# Tuning a minibinder against a Pseudomonas addiction module antidote protein

The target is an addiction module antidote protein from Pseudomonas.

Target sequence: MAGQFSEWDSADYLKTPQDRADYLNACLEEAGENSAFMANALVVLARACGMPEVVQDAGLLLSEEGELEFWTFLKVIRALGFKLQVSTFKAV

Starting binder sequence: SEKMKRLAEKLVRELKEEFKDNKVVQEVLEVVEKKVAESPEKVFVYIISELLKRAKTRKELLRNIANIDLAIDFAEKRREEFGDLLYYALIQ

Modelled complex:
Amino acid sequence: MAGQFSEWDSADYLKTPQDRADYLNACLEEAGENSAFMANALVVLARACGMPEVVQDAGLLLSEEGELEFWTFLKVIRALGFKLQVSTFKAV
Amino acid sequence: SEKMKRLAEKLVRELKEEFKDNKVVQEVLEVVEKKVAESPEKVFVYIISELLKRAKTRKELLRNIANIDLAIDFAEKRREEFGDLLYYALIQ
């Protein structure tokens, strides 16, 4: 019988704007070069932000080569209300 | 089953390599490795519960949640091999 388990949904933990920013930063820090993962993370964030229309399908964010272009990433996070900032590794 | 046990043990070994630079995840995977011997089908339940309980701050919690998603992504990419382990339920 399909559907006999509860699915994990990280969006359930992303309640505040700060939660969502901390999640995004953690994803970038741990696996920012993993395009498919980052695309899925953006879908999670869009759902958590209440804006699933920004990103409904992670595959649509990827190029034909399976890459998440930086321009696409920037457009999506700006639409979700994020500002990109940089710091040095010394601050960690 | 014995096949499920071998599969869960293989997944844990591959995750240890994937997360070789993440000490928190390494600690979790050492605990999970011992637990899957008894209930290999629960490998992701164990990964999720162990990562959630180790957070000392909200920021650490969000980082651990990102690492849960990354571990799931790892197995999803290899669904032909690890698909039987992708049944999981969150136990709170």
């Amino acid at each position: 019988m399909a559907g006999q388990f509860s699915e994990w949904d990280s969006a359930d933990y992303l309640k505040t704007p700060q939660d969502r920013a901390d999640y995004l930063n953690a994803c970038l820090e741990e696996a920012g070069e993993n395009s498919a993962f980052m695309a899925n993370a953006l879908v999670v964030l869009a759902r958590a932000c209440g804006m699933p229309e920004v990103v409904q399908d992670a595959g649509l964010l990827l190029s034909e080569e399976g890459e998440l272009e930086f321009w696409t990433f920037l457009k999506v996070i700006r639409a979700l209300g994020f500002k990109l900032q940089v710091s040095t590794f010394k601050a960690v | 089953s014995e096949k499920m046990k071998r599969l869960a043990e293989k997944l844990v070994r591959e995750l240890k390599e994937e997360f070789k630079d993440n000490k928190v995840v390494q600690e979790v995977l050492e605990v999970v490795e011992k637990k899957v011997a008894e209930s290999p089908e629960k490998v992701f339940v164990y990964i999720i519960s162990e990562l959630l309980k180790r957070a000392k701050t909200r920021k650490e919690l969000l980082r651990n949640i990102a690492n849960i998603d990354l571990a799931i992504d790892f197995a999803e990419k290899r669904r032909e091999e690890f698909g039987d382990l992708l049944y999981y339920a969150l136990i709170q």

All structures and outcomes here are computed, so better and worse refer to predicted interface scores, not measured affinities.

## The rim and the main binding helix

What does N22V, in a loop of the starting binder, do?

Prediction: Computed binding stays about level. Binder N22 hydrogen-bonds to target E30, whereas valine has no polar side-chain group and only grazes it. The bond appears dispensable. The starting design remains the parent sequence, the best so far, on which each mutant is built.

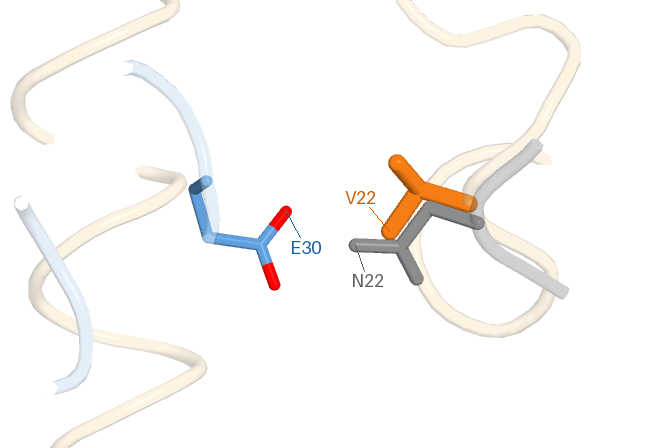
N22V beside target E30, with the old side chain in gray, the new one in orange and target residues in blue. Each close-up shows one of several predicted models, with close polar atoms joined by dashes; the text follows the consensus of the predictions, so the two can differ.

How does L62S+I68K+I72D, along binder helix 4, fare?

Prediction: It underperforms the parent sequence by a wide margin in silico and is dropped. Binder L62 rests against target D19, D22 and Y23, while I68 and I72 lie against target W8. The mutant cannot be placed reliably on the target. Trading hydrophobic side chains for polar or charged ones probably undermines this face, though no single replacement can be blamed.

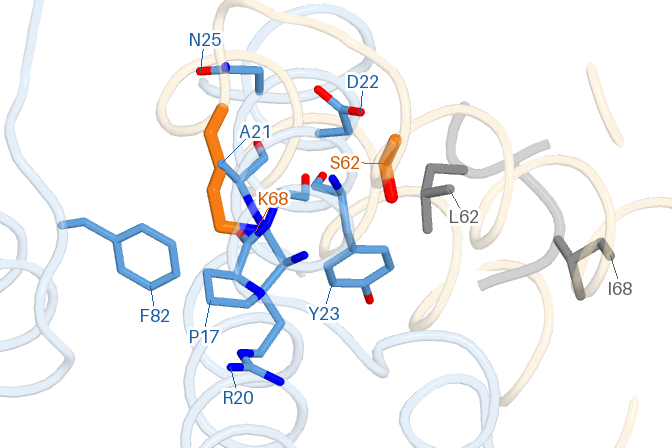
L62S and I68K overlaid on the parent sequence's pose, with target residues including D22 and Y23.

What follows from L61E+A66K+D73Q in the same helix?

Prediction: Computed binding goes down sharply, and the parent sequence stays. Beforehand, binder L61 skims target Y13, A66 nestles against target Y23, A26 and C27, and D73 meets target F37. No dependable arrangement emerges for the mutant. A long, charged lysine in alanine's snug site is a plausible cause, but the other replacements may contribute.

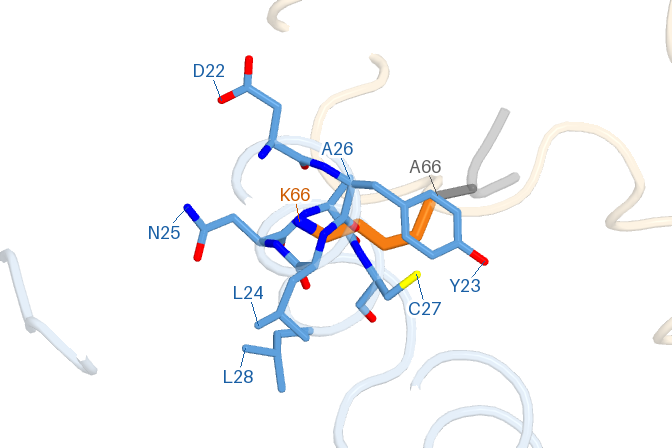
A66K superimposed on the parent sequence's pose near target Y23, A26 and C27.

How does R58E+L70E+Y87W, spanning helix 4, compare?

Prediction: This mutant is predicted to bind far worse and is discarded. Its position on the target is uncertain, so only the old contacts offer clues. Binder R58 forms a salt bridge with target D19 and a hydrogen bond to the target Y13 backbone; glutamate could repel D19. L70E puts a charge where leucine meets the nonpolar target A31 and F37. Binder Y87 has no consistent contact to lose.

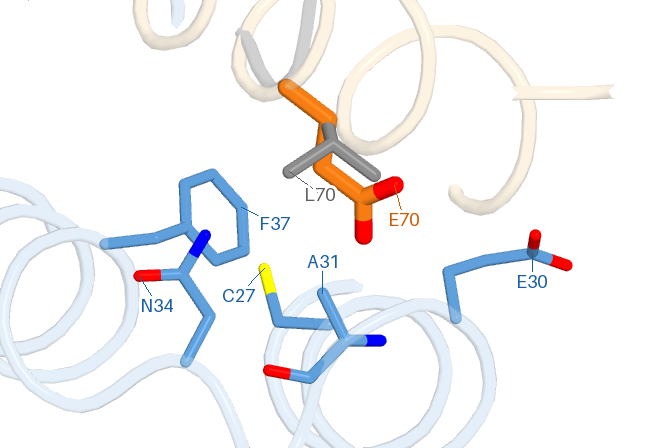
L70E overlaid on the parent sequence's pose near target E30, A31 and F37.

What happens with L62A alone, early in helix 4?

Prediction: The mutant outperforms the parent sequence in silico. Alanine keeps leucine's contacts with target D22 and Y23 but gives up target D19. Binder K59 now reaches target D22, while binder N67 leaves target E30 and binder D69 loses its hydrogen bond to target W8. A compact, helix-favoring residue may fit beside these aspartates more easily than a bulky hydrophobic one. L62A joins the parent sequence.

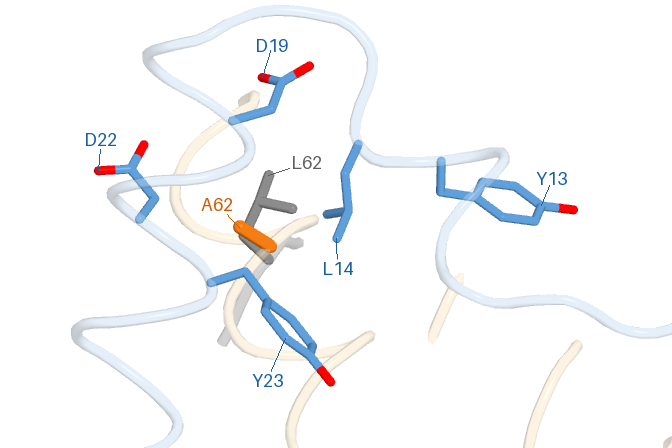
L62A among target Y13, L14, D19, D22 and Y23.

What is the effect of L52F+R63K+L70P, across helices 3 and 4?

Prediction: It is far inferior by the score and is not kept. Binder F52 retains leucine's contacts with target W8 and Y13. In the parent sequence, R63 touches target A26 and forms salt bridges with E29 and E30; lysine merely rests against E30. Binder P70 keeps target F37 but loses A31, and the binder shifts. Proline lacks the backbone NH that a helix needs, so distortion may add to the cost of the lost salt bridges.

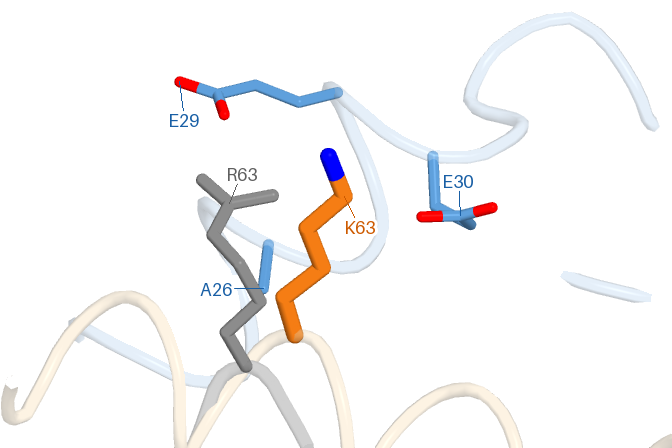
R63K beside target A26, E29 and E30.

Where does A62P+I65L+Y88N, in helix 4 and the following loop, rank?

Prediction: Computed binding goes down, so the parent sequence stands. Binder P62 adds target D19 to alanine's contacts, and L65 adds target L14 to isoleucine's contacts with W8, S10, Y13 and Y23. Binder position 88 has no stable partner either way. Meanwhile binder L52 leaves target Y13, R58 loses its bond to that residue's backbone, and K59 leaves target D22. The reshaped helix surface may displace these neighbors.

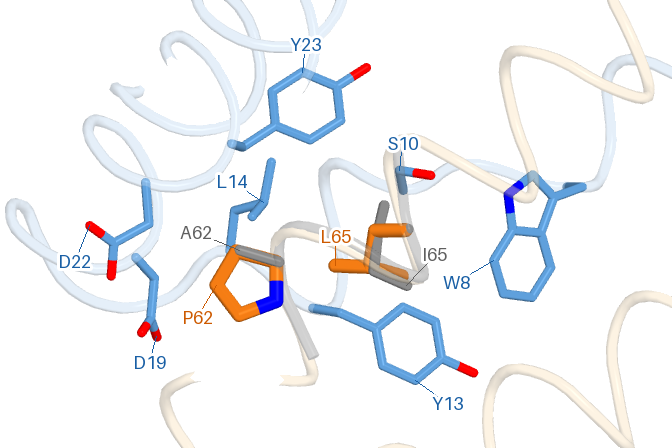
I65L and A62P with target W8, Y13, L14, D19 and Y23.

What does I68A, midway along helix 4, do?

Prediction: The mutant performs about as well as the parent sequence in silico and is not adopted. Isoleucine lies against target W8, which alanine scarcely reaches, and binder L52 also loses contact with that ring. Other binder residues around W8 may cover it well enough.

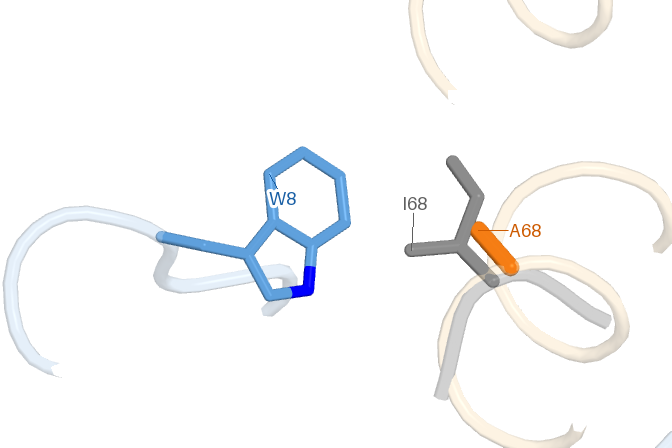
I68A next to target W8.

How does R63Q+A66L+Y88M, in helix 4 and the loop beyond, perform?

Prediction: It is predicted to bind much worse and is set aside. Neutral binder Q63 loses arginine's salt bridges with target E29 and E30. Binder L66 extends beyond target Y23 and A26 to C27, E30 and F37, while position 88 stays unengaged. The binder shifts, and its D69 loses target F37. Leucine may wedge the helices apart despite touching more residues, although its effect cannot be separated from the lost charge.

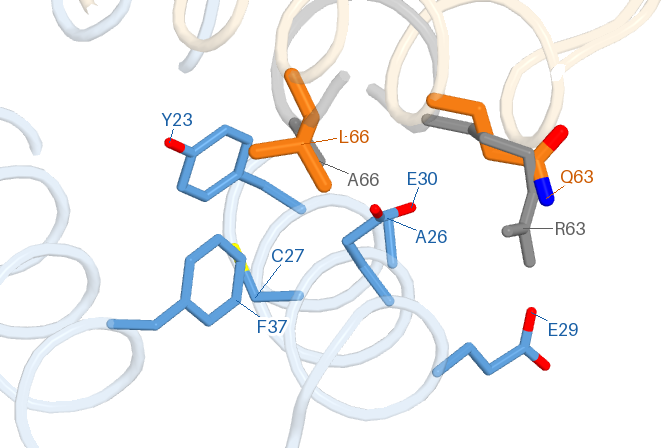
A66L and R63Q with target Y23, A26, C27, E29, E30 and F37.

## Polar contacts, loops and the helix face

What comes of R58P, near the start of helix 4?

Prediction: Computed binding hardly moves, and R58 is retained. Proline gives up the salt bridge with target D19 and the hydrogen bond to the target Y13 backbone, while binder D69 regains its bond to target W8. Arginine's contacts therefore seem optional, and proline is generally easier to accommodate at a helix's beginning than in its middle.

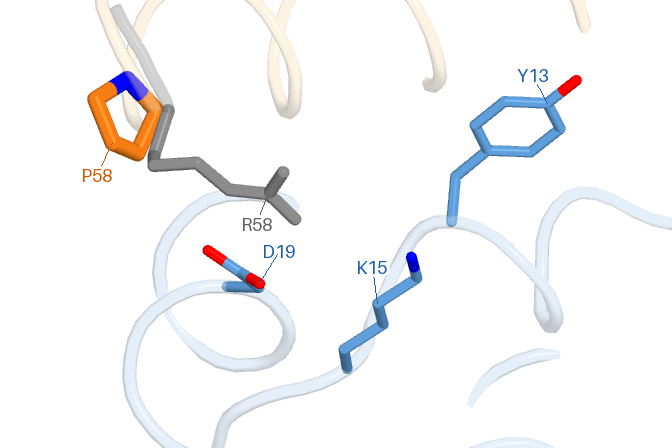
R58P near target Y13, K15 and D19.

What does the loop replacement Y88E do on its own?

Prediction: It roughly ties by the score, leaving the parent sequence unchanged. Neither tyrosine nor glutamate holds a lasting contact with the target, which probably explains the tolerance. The hydrogen bond from binder D69 to target W8 appears here too, without evident benefit.

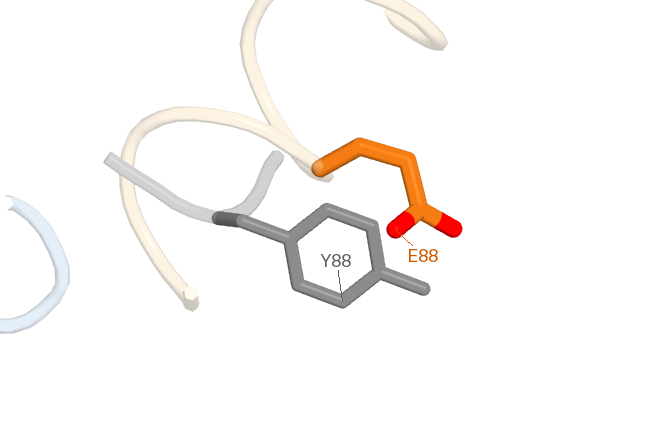
Y88E with the old binder overlaid on the new pose and no target residue close enough to draw.

How does K42H+D69E+Y88R, in two loops and helix 4, compare?

Prediction: It is predicted to bind about equally well and is not carried forward. Binder positions 42 and 88 lack stable contacts before and after. Binder D69 hydrogen-bonds to target S10 and Y23; the longer glutamate bonds to S10 and N40 and still touches F37. Binder A89 loses target F5. Either carboxylate seems able to find polar partners here.

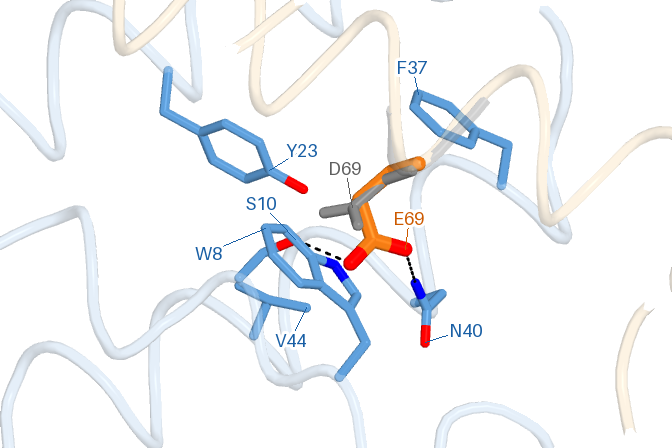
D69E among target S10, Y23, F37 and N40.

What is the outcome of K42M+R58N+A62G, in a loop and early helix 4?

Prediction: The mutant underperforms heavily in silico and is rejected. Binder position 42 remains unengaged, N58 loses arginine's contacts, and G62 only brushes target D22 and Y23, where alanine sits closely. Farther along, binder A66 loses target A26 and L70 loses target A31. Since R58P is tolerated, suspicion falls on glycine, which removes a methyl group and loosens helices, but this mutant does not isolate it.

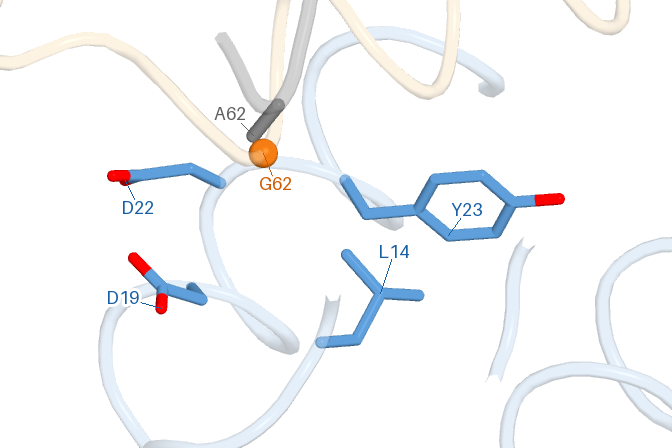
A62G beside target L14, D19, D22 and Y23.

What happens when A66K, in helix 4, is the only replacement?

Prediction: Computed binding falls steeply, so alanine stays. Its methyl group fits against target Y23 and A26, whereas the lysine mutant yields no trustworthy placement. This replacement alone is enough to spoil the modelled interface, probably because the site lacks room. That reading also fits the mutant containing A66L.

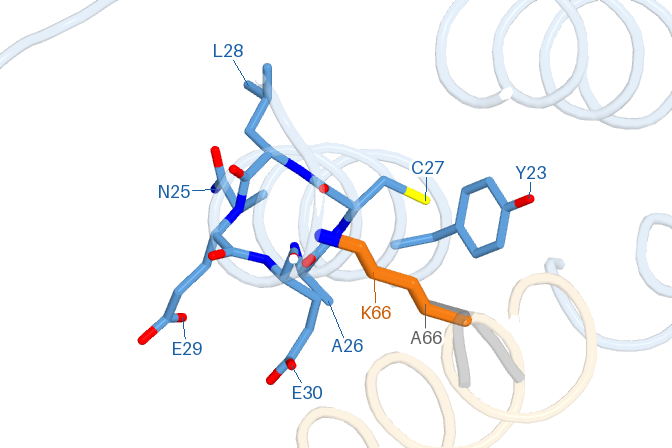
A66K superimposed on the parent sequence's pose near target Y23, A26, C27 and E30.

How does the loop replacement K42Q fare?

Prediction: It is on a par with the parent sequence by the score and is not taken up. Neither lysine nor glutamine engages the target consistently, so this charge seems unimportant. Binder D69 again picks up its hydrogen bond to target W8.

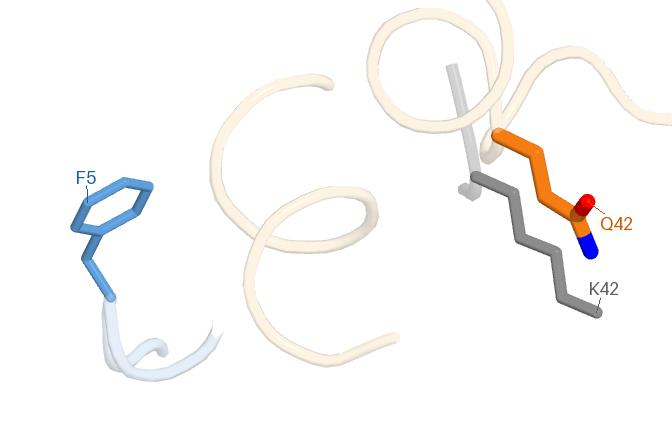
K42Q with target F5.

## Around the target's strand

What does I48H+D69P+A89G, in helix 3, helix 4 and the binder's strand, do?

Prediction: It is predicted to bind far worse, and the parent sequence is kept. Binder H48 still meets target W8, but P69 loses the hydrogen bonds to target S10 and Y23, keeping only F37, and G89 loses target F5. Binder L52 also leaves target W8, and R63 leaves target A26 and E29. A mid-helix proline that removes polar bonds is a likely culprit, though it is not tested alone.

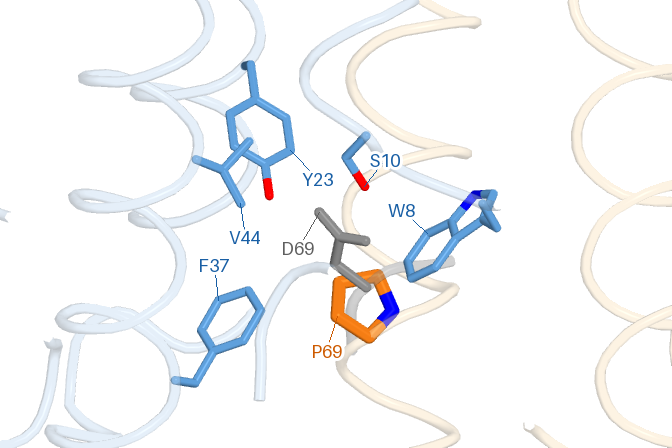
D69P among target W8, S10, Y23, F37 and V44.

Where does I65V+A89V+Q92K, in helix 4, the strand and the tail, rank?

Prediction: Computed binding goes up, and all three replacements enter the parent sequence. The smaller binder V65 keeps target W8, S10, Y13 and Y23, while V89 trades target F5 for glancing contact with S6 and W8. Unlike the unengaged Q92, binder K92 touches target E7 and D9, forms a salt bridge with E7 and pairs its backbone with that of W8.

Elsewhere, binder L61 settles against target Y13, and D69 and I72 engage target W8. Binder R63 loses its salt bridge with target E30, and L70 loses target A31. Closer helix seating, valine's preference for strands and the attached tail could each help; none can be credited alone.

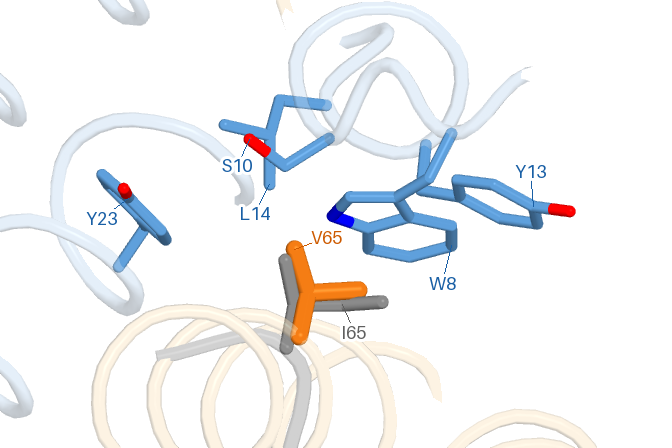
I65V among target W8, S10, Y13, L14 and Y23.

What follows from N67L+L90I+K92Q, in the same three segments?

Prediction: The mutant about matches the parent sequence in silico and is not adopted. Binder L67 lies against target E30, which asparagine only grazes. Binder I90 preserves the backbone hydrogen bonds to target S6 and W8 and adds contact with F5. Binder Q92 loses the salt bridge with target E7 but keeps the backbone bond to W8. That salt bridge may be dispensable, or offset by gains such as binder R63 and L70 recovering target E30 and A31.

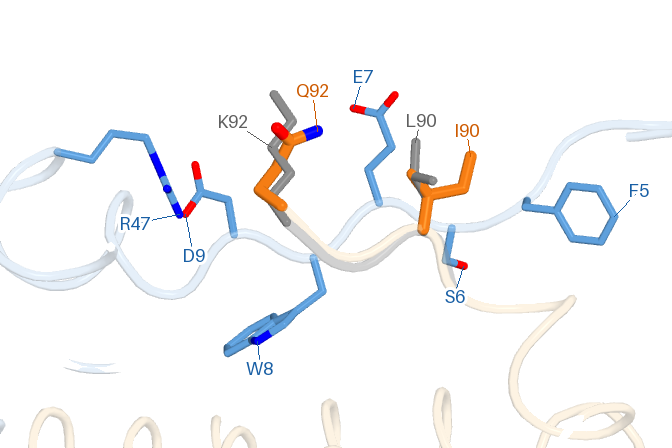
L90I and K92Q alongside target F5, S6, E7, W8 and D9.

## The whole interface

The best design carries L62A+I65V+A89V+Q92K. It is predicted to bind better than the starting design, and its interface is modelled with confidence.

Final binder sequence: SEKMKRLAEKLVRELKEEFKDNKVVQEVLEVVEKKVAESPEKVFVYIISELLKRAKTRKELARNVANIDLAIDFAEKRREEFGDLLYYVLIK

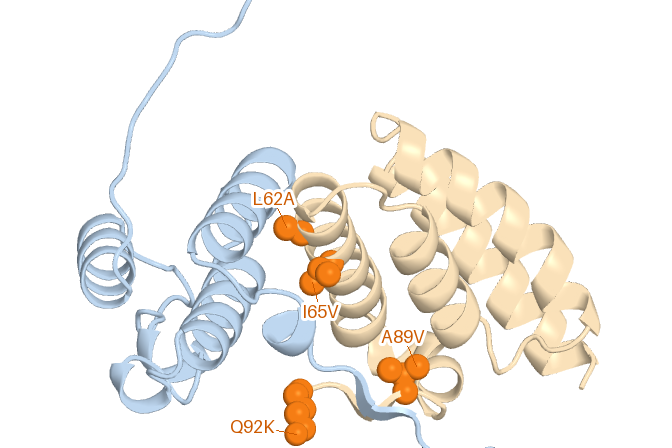
The final complex, with the target in pale blue, the binder in pale orange and side chains that differ from the start as orange spheres.

The predictions favor an intact binder helix 4 with compact side chains facing target Y23: alanine at 62 and 66, and a branched hydrophobic residue at 65, valine in the best design. Binder I48, L52, V65, I68 and I72 surround target W8, although 68 tolerates alanine. A carboxylate at binder 69 suits target S10 and its polar neighbors, leucine at 70 covers target F37, and arginine at 63 complements target E29. These last three preferences are inferred from combined replacements.

The models also favor backbone pairing between binder 88, 90 and 92 and the target strand at S6 and W8, which may matter more than the charge at 92. Binder side chains at 22, 42, 58 and 88 show some latitude.

The clearest thing to avoid is lysine at binder 66. Combined mutants also argue against leucine there, glycine or proline at 62, proline at 69 or 70, giving up arginine at 63, and charges at the hydrophobic positions 68, 70 and 72.